Replacements in a minibinder against an HD/PDEase domain

A tryptophan sits between a lysine and a serine in a loop near the target's C-terminus, at a site rich in lysine and arginine. The target is an HD/PDEase domain-containing protein from Bacillota, possibly just one domain of it. The binder has 66 residues: a long N-terminal loop, two helices and a short tail.

Target sequence: MERINKILNNSKYKDYLNRNSFCEKDRVFCKHNLEHFLDVSRIAYIMVLEENMNVPKEIIYAIGLLHDIGRWVEYEGGEKHNKASYKMSLDILKECDFNKEEIEIILSGILNHRNSEAEGLDKIIYLADKKSRSCFLCNAEKLCKWSKEKKNLDIII

Starting binder: GHHHDDPDDNESPAERQERIALLREFLRRRAEAEVRRLGAGPELTRALRARSARRFAQAVRDMDDI

Predicted structure:
Amino acid sequence: MERINKILNNSKYKDYLNRNSFCEKDRVFCKHNLEHFLDVSRIAYIMVLEENMNVPKEIIYAIGLLHDIGRWVEYEGGEKHNKASYKMSLDILKECDFNKEEIEIILSGILNHRNSEAEGLDKIIYLADKKSRSCFLCNAEKLCKWSKEKKNLDIII
Amino acid sequence: GHHHDDPDDNESPAERQERIALLREFLRRRAEAEVRRLGAGPELTRALRARSARRFAQAVRDMDDI
């Protein structure tokens, strides 16, 4: 997990986390903070193990940690968060000793994390992002747009 | 039967206004409960209500982005 700790200690990463937090301090719905990013990472890795996929742990955690790091850009009237996260992640991953092939895999997961039609690892990331939300404990559950079928009203992973 | 339809994608203008009204009342009630729980004086009451207004404004912006 050496390279994951390089991401967490990266000054740009810390800055982007703080910017997200500031933009979401008054957010009523699910926040996009480090706890969420780690939940996505852990759930995705559990799913990879259960599916007997041969995907390195560092690849999965990099996707989870970075997939929403650009949300503050969208809040501030800029690009959509998946595109902003893509660009910021490319920059950070180069500084954290990820190679070209690894970066391509990670950026695909980031770009497609809201794509229900994704396949393979990108589908796992999509599902993990949805499964990471604790709807059974959410104070805004009844105000949320998600249907009952989409909400996580029970723990299943 | 609407097994292929996502209710999230088919919200009518009337349903959206209903959700906005529910958001407003939810945040108003929580702010007033907090005022009571803390025994808030005038300055703290004003601050709690101002935060509720900011949370409502952000919630309206965020309604479709969970």
């Amino acid at each position: 997990m050496e390279r994951i700790n390089k991401i967490l200690n990266n000054s740009k990463y810390k800055d982007y986390l703080n910017r997200n937090s500031f933009c979401e301090k008054d957010r009523v719905f699910c926040k996009h903070n480090l706890e969420h990013f780690l939940d996505v990472s852990r759930i995705a890795y559990i799913m990879v193990l259960e599916e007997n996929m041969n995907v390195p742990k560092e690849i999965i955690y990099a996707i989870g940690l970075l997939h929403d790091i650009g949300r503050w850009v969208e809040y501030e009237g800029g690009e959509k968060h998946n595109k902003a996260s893509y660009k910021m992640s490319l920059d950070i991953l180069k500084e954290c000793d990820f190679n070209k092939e690894e970066i391509e895999i990670i950026l695909s997961g980031i770009l497609n994390h809201r794509n229900s039609e994704a396949e393979g690892l990108d589908k796992i990331i999509y599902l993990a992002d949805k499964k990471s939300r604790s709807c059974f404990l959410c104070n805004a559950e009844k105000l949320c747009k998600w249907s009952k079928e989409k909400k996580n009203l029970d723990i299943i992973i | 039967g609407h097994h292929h339809d996502d209710p999230d994608d088919n919200e009518s203008p009337a349903e959206r206004q209903e959700r906005i009204a529910l958001l407003r009342e939810f945040l108003r009630r929580r702010a007033e409960a907090e005022v009571r729980r803390l025994g808030a004086g005038p300055e703290l009451t004003r601050a709690l209500r101002a935060r509720s207004a900011r949370r409502f404004a952000q919630a309206v912006r965020d309604m479709d982005d969970i």

All structures and binding changes here are computed predictions, not experimental observations. Each trial makes its replacements in the binder and is compared with the running best, initially the starting design.

Trial 1. What happens with D6W and P7D in the N-terminal loop and I66P at the tail's end? Result: The design is predicted to bind better and becomes the running best. Where D6 only grazes the target's K150, W6 lies against Y126, L127, K130, W146 and K150, whose rings and hydrocarbon stretches suit an indole. Unlike the detached P7, D7 forms salt bridges with the target's R114 and K130 and a hydrogen bond to Y126. P66 keeps isoleucine's contacts with the target's F29 and C144. The loop's new contacts plausibly drive the gain, though no replacement is isolated.

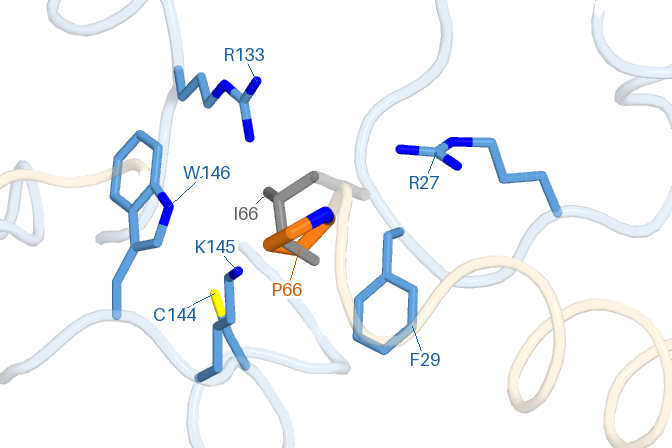
I66P beside the target's R27, F29, C144 and W146, with the old side chain gray, the new one orange and target residues blue. Each close-up shows one of several predicted models, with close polar atoms joined by dashes; the text counts only contacts that most of the models share.

Trial 2. How does the loop respond to D5S and D8S? Result: Predicted binding is weaker. D5 hydrogen-bonds to the target's S116 and Y126, whereas S5 makes a backbone hydrogen bond to K150. Position 8 is marginal either way. Removing negative charge near a basic surface may hurt, but the cost cannot be assigned to either serine.

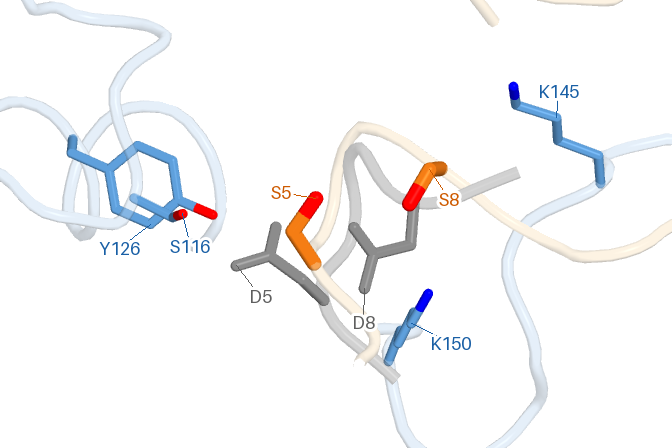
D5S and D8S with the target's S116, Y126, K145 and K150.

Trial 3. What follows from E11D in the loop and R55I in helix 2? Result: This variant is predicted to bind more tightly, and both replacements are carried forward. D11 merely brushes the target's K145, and I55 rests against the target's D26 as arginine did. The binder's M63 gains contact with the target's F29, while its R54 loses a salt bridge to D26. These mixed shifts do not clearly explain the gain.

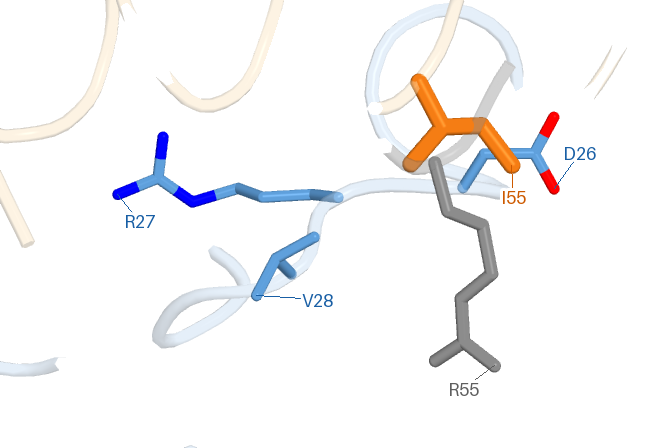
R55I with the target's D26, R27 and V28.

Trial 4. How do W6D, R29A in helix 1 and P66I fare together? Result: They give a design predicted to bind worse. D6 gives up tryptophan's broad contact for a backbone hydrogen bond with the target's R114. I66 still meets the target's F29, C144 and W146, and binder position 29 stays off the interface. Losing the indole is the likeliest cause.

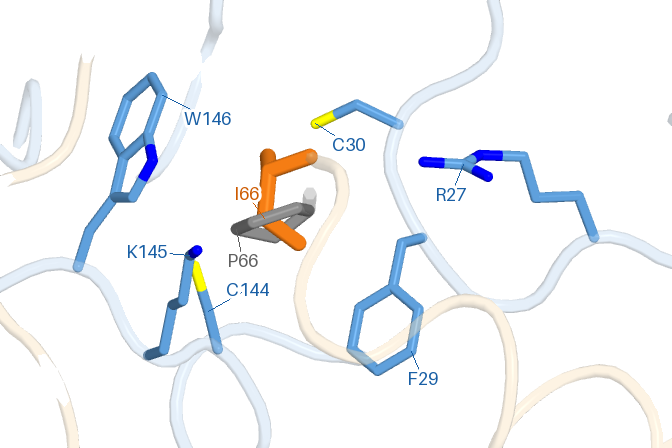
P66I with the target's R27, F29, C30, C144 and W146.

Trial 5. What about D5N in the loop with L23F in helix 1? Result: The variant is predicted to bind far more weakly. N5 stays against the target's S116 but loses aspartate's hydrogen bonds to S116 and Y126. F23 keeps leucine's contact with the target's L143 and reaches V28, which the binder's L27 leaves. The binder's R51 also loses its salt bridge to the target's D26. The larger ring may disturb how the helices sit, though it is not tested alone.

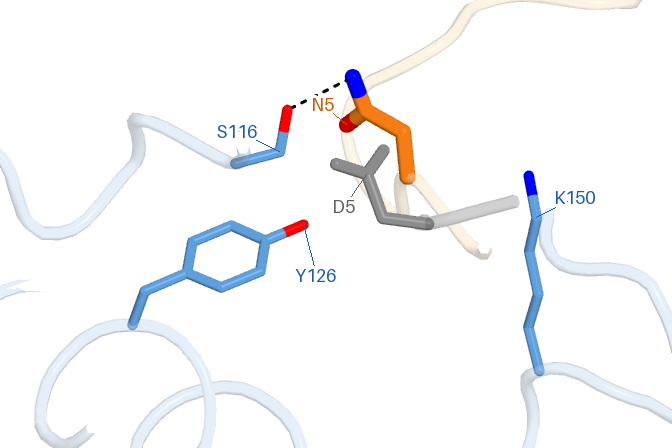
D5N with the target's S116, Y126 and K150.

Trial 6. Where do D5H, W6D and P66I lead? Result: The design is predicted to bind worse. H5 leaves the target's S116 and Y126, and D6 only skims S116, so the loop loses much of its hold. I66 retains the target's F29, C144 and W146, suggesting that the trouble lies mainly in the loop.

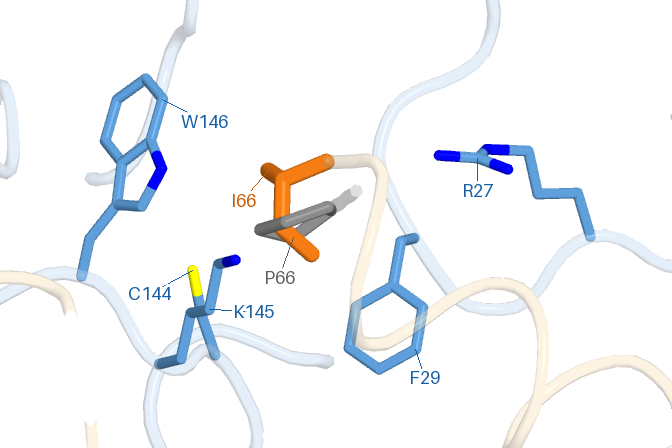
P66I with the target's R27, F29, C144, K145 and W146.

Trial 7. What is the effect of D5G and W6D with Q58R in helix 2? Result: Weaker binding is predicted. G5 and D6 hardly reach the target's R114, and the binder's D7 loses its salt bridge there. R58 leans on the target's Y75 more than glutamine did, apparently too little to offset the loop's losses.

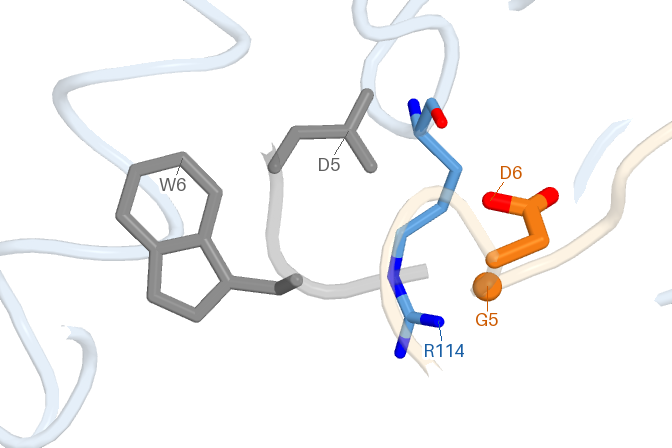
W6D and D5G near the target's R114, with the old binder laid onto the new pose.

Trial 8. How does the loop take D7A and N10R? Result: It yields a binder predicted to bind more weakly. Alanine cannot reproduce D7's links to the target's R114, K130 and Y126. R10 makes no lasting contact, but N10 only brushed the target's K145, so the missing carboxylate seems the larger change.

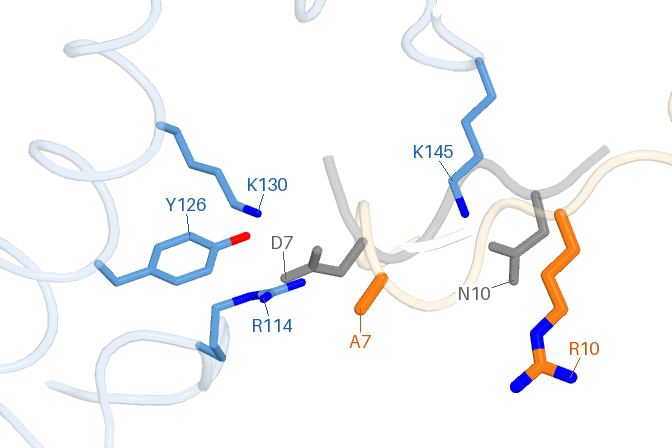
D7A and N10R with the target's R114, Y126, K130 and K145.

Trial 9. What do W6D and P66I do by themselves? Result: The pair is predicted to bind worse. This time D6 forms salt bridges with the target's K130 and K150 and a hydrogen bond to Y126, while I66 again meets F29, C144 and W146. Even well-paired charge at position 6 seems a poor substitute for a large aromatic surface, though isoleucine may share the cost.

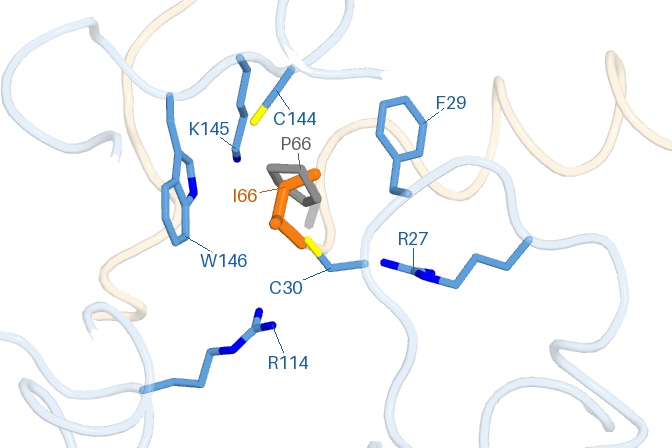
P66I with the target's R27, F29, C30, R114, C144 and W146.

Trial 10. What comes of D7V in the loop and P66E in the tail? Result: The design is predicted to bind far worse. V7 has none of aspartate's links to the target's R114, K130 and Y126, and the binder's D5 lets go of S116 and Y126. E66 keeps the target's K145 but leaves F29, C144 and W146, a nonpolar patch ill suited to a carboxylate. Both ends of the binder lose contacts, so either may contribute.

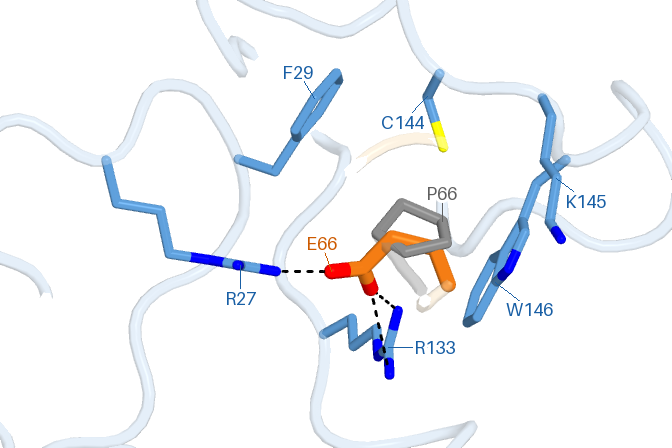
P66E with the target's R27, F29, R133, C144, K145 and W146.

Trial 11. How do the loop replacements D7S and N10F compare? Result: Predicted binding is much weaker. S7 loses the salt bridges to the target's R114 and K130 and only grazes K145 and W146. F10 is as marginal as N10, and the binder's D5 again detaches. Alanine, valine and serine all accompany losses at position 7, suggesting that its charge helps position the loop.

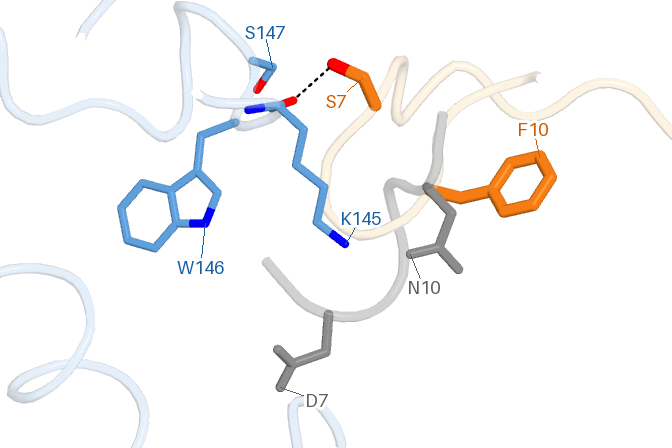
D7S and N10F with the target's K145, W146 and S147, the old binder laid onto the new pose.

Trial 12. What happens when G1H, at the N-terminus, accompanies W6D? Result: This design is predicted to bind worse. Position 1 stays clear of the target in both forms, while D6 trades tryptophan's broad contact for a glancing one with the target's R114. This comes closest to isolating position 6 and supports the inference that the indole matters.

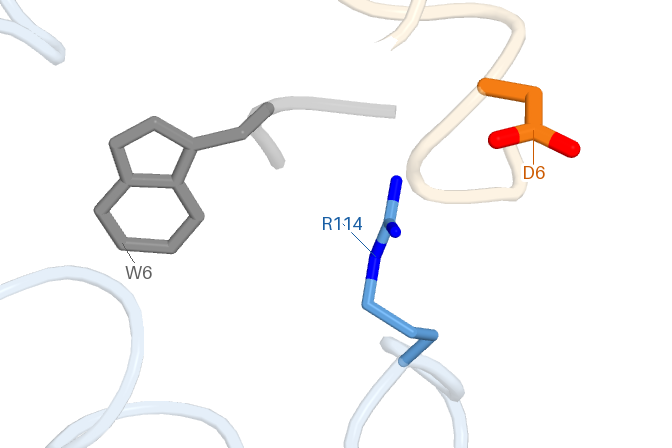
W6D near the target's R114, with the old binder laid onto the new pose.

Trial 13. How does helix 1 respond to L23I and F26Y? Result: The variant is predicted to bind better, and both replacements join the running best. Both positions rest against the target's L143 before and after, and the binder's R19 gains a hydrogen bond to L143's backbone. A subtly better fit around this nonpolar residue is plausible, but the contacts do not show which replacement helps.

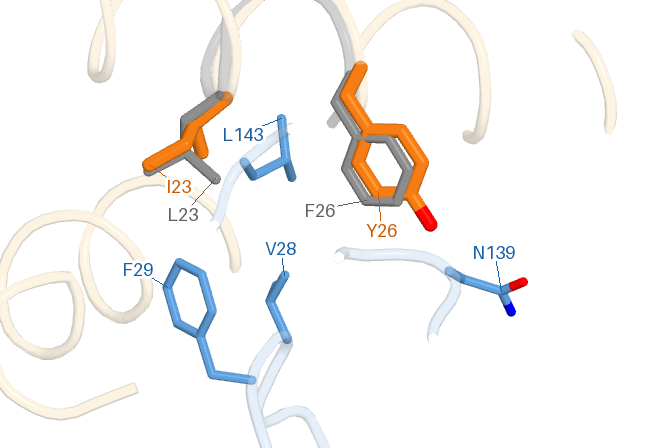
F26Y and L23I with the target's V28, F29, N139 and L143.

Trial 14. What about Y26F in helix 1 with I55L in helix 2? Result: The design is predicted to bind more weakly. The binder's F26 still meets the target's L143. L55 adds the target's V28 to isoleucine's contact with D26, but the binder's A59 leaves V28, and the D26 salt bridge passes from its R51 to its R54. The contacts offer no clear cause.

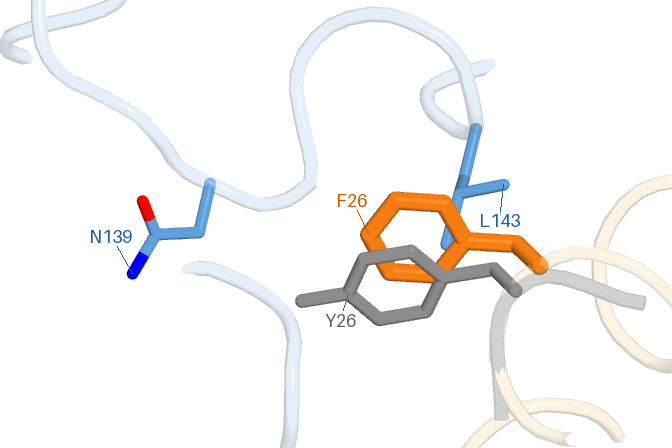
Y26F with the target's N139 and L143.

Trial 15. What follows from L27Q in helix 1 with D65E and P66E in the tail? Result: The combination is predicted to bind far worse. Q27 largely gives up leucine's contact with the target's V28. E65 keeps the salt bridge to the target's R71, loses the one to R114 and approaches the like-charged E74. E66 pairs with the target's R27 and R133 but abandons F29 and C144. The new charge pairs apparently cannot repay these combined losses.

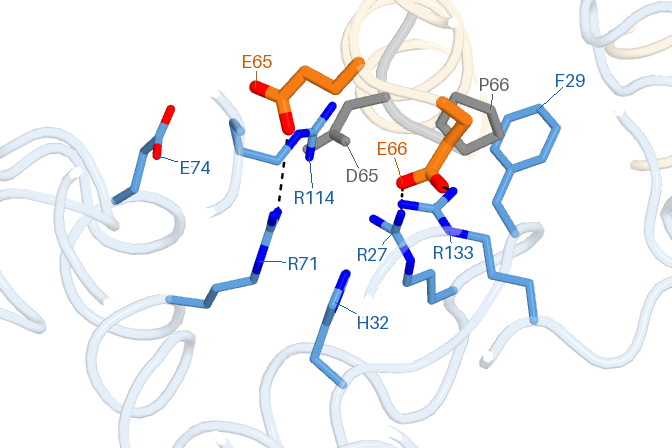
P66E and D65E with the target's R27, F29, R71, E74, R114 and R133.

Trial 16. How do D5G in the loop and A57E in helix 2 fare? Result: Predicted binding is about the same, and the running best stands. G5 swaps aspartate's contact with the target's S116 for a backbone hydrogen bond to K150, while the binder's D8 takes up S116. Position 57 stays off the interface. D5 thus looks dispensable here, which cautions against blaming earlier losses on it alone.

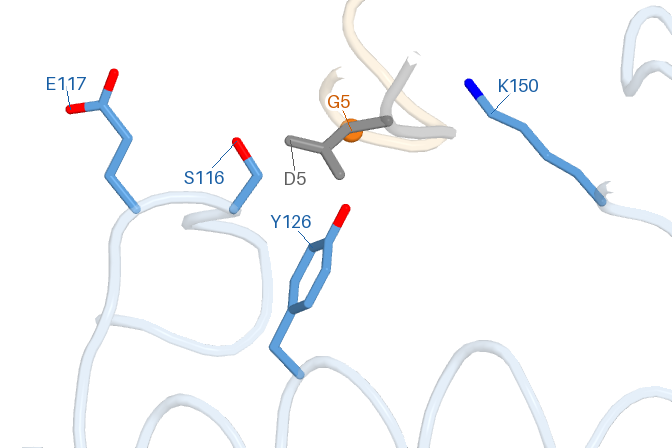
D5G with the target's S116, E117, Y126 and K150.

Trial 17. What do Q58I and D62M in helix 2 do with P66W? Result: The design is predicted to bind far more weakly. It cannot be placed reliably on the target, so its contacts are unknown. Q58 only grazed the target's Y75, but methionine cannot keep D62's salt bridge to R27, and tryptophan may be too bulky for proline's place beside F29 and C144.

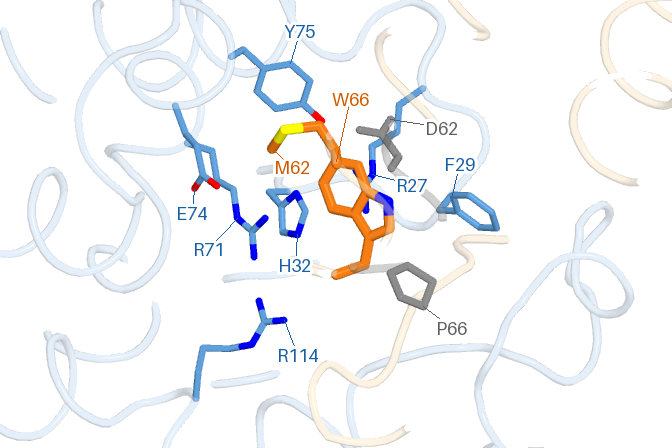
P66W and D62M with the target's R27, F29, H32, R71, Y75 and R114.

Trial 18. What is the effect of L22H and Y26P in helix 1? Result: This variant is predicted to bind worse. H22 turns a faint contact into a hydrogen bond to the backbone of the target's K142. However, P26 scarcely reaches the target's L143, where tyrosine rested, and the binder's R19 loses its hydrogen bonds to L143 and C144. Proline probably both removes useful surface and distorts the helix.

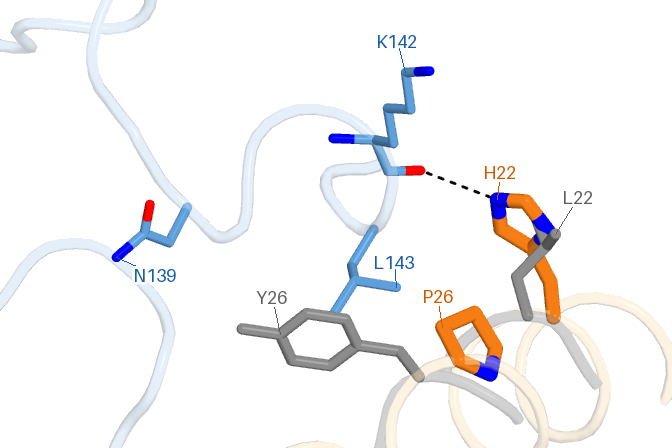
L22H and Y26P with the target's N139, K142 and L143.

Trial 19. Where do I55M and A59F in helix 2 lead with D65A? Result: Much weaker binding is predicted, and the modelled placement is too uncertain to read contacts from. Alanine cannot make D65's salt bridges to the target's R71 and R114, and phenylalanine may crowd V28, where A59 sat. The part played by M55, replacing isoleucine beside the target's D26, is unknown.

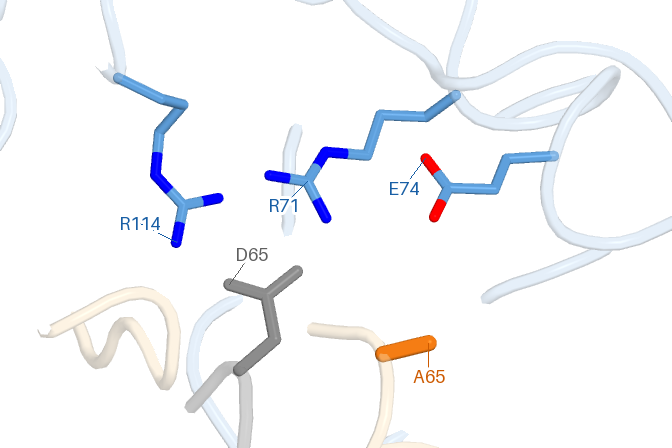
D65A with the target's R71, E74 and R114, the variant laid onto the earlier design's pose.

The overall best is the design from trial 13, carrying D6W, P7D, E11D, L23I, F26Y, R55I and I66P. It is predicted to bind far better than the start, with a confidently modelled interface.

Final binder: GHHHDWDDDNDSPAERQERIALIREYLRRRAEAEVRRLGAGPELTRALRARSARIFAQAVRDMDDP

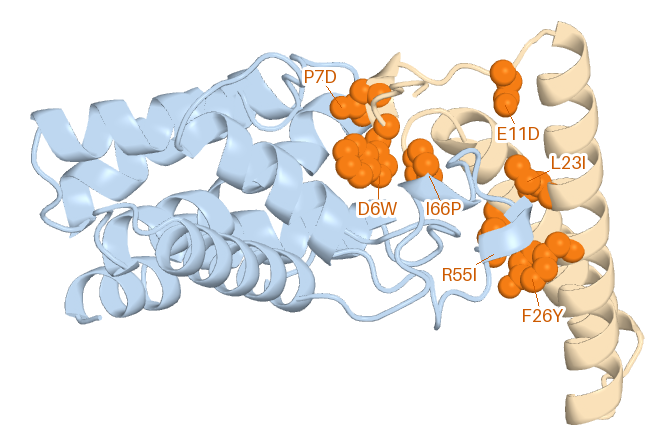
The whole final complex, target pale blue and binder pale orange, with side chains that differ from the start as orange spheres.

What does this target want from a binder? In the N-terminal loop, the predictions favor tryptophan at position 6, against the target's Y126, L127, K130, W146 and K150, and aspartate at 7, pairing with R114 and K130. Position 5 appears more tolerant.

In the helices, they favor the binder's I23 and Y26 against the target's L143, with R19 bonding to the nearby backbone. The best design also keeps the binder's nonpolar L27 and small A59 at the target's V28, and its R51 and I55 at the target's D26. Toward the tail, aspartates at 62 and 65 meet the target's R27, R71 and R114, and compact proline at 66 lies against F29 and C144.

The predictions disfavor aspartate at binder position 6, uncharged residues at 7, proline at 26 and glutamate at 66. Bulky rings at 23, 59 or 66 and removal of the acids at 62 or 65 also look risky. Because every trial combines replacements, these preferences remain inferences, strongest at positions 6 and 7.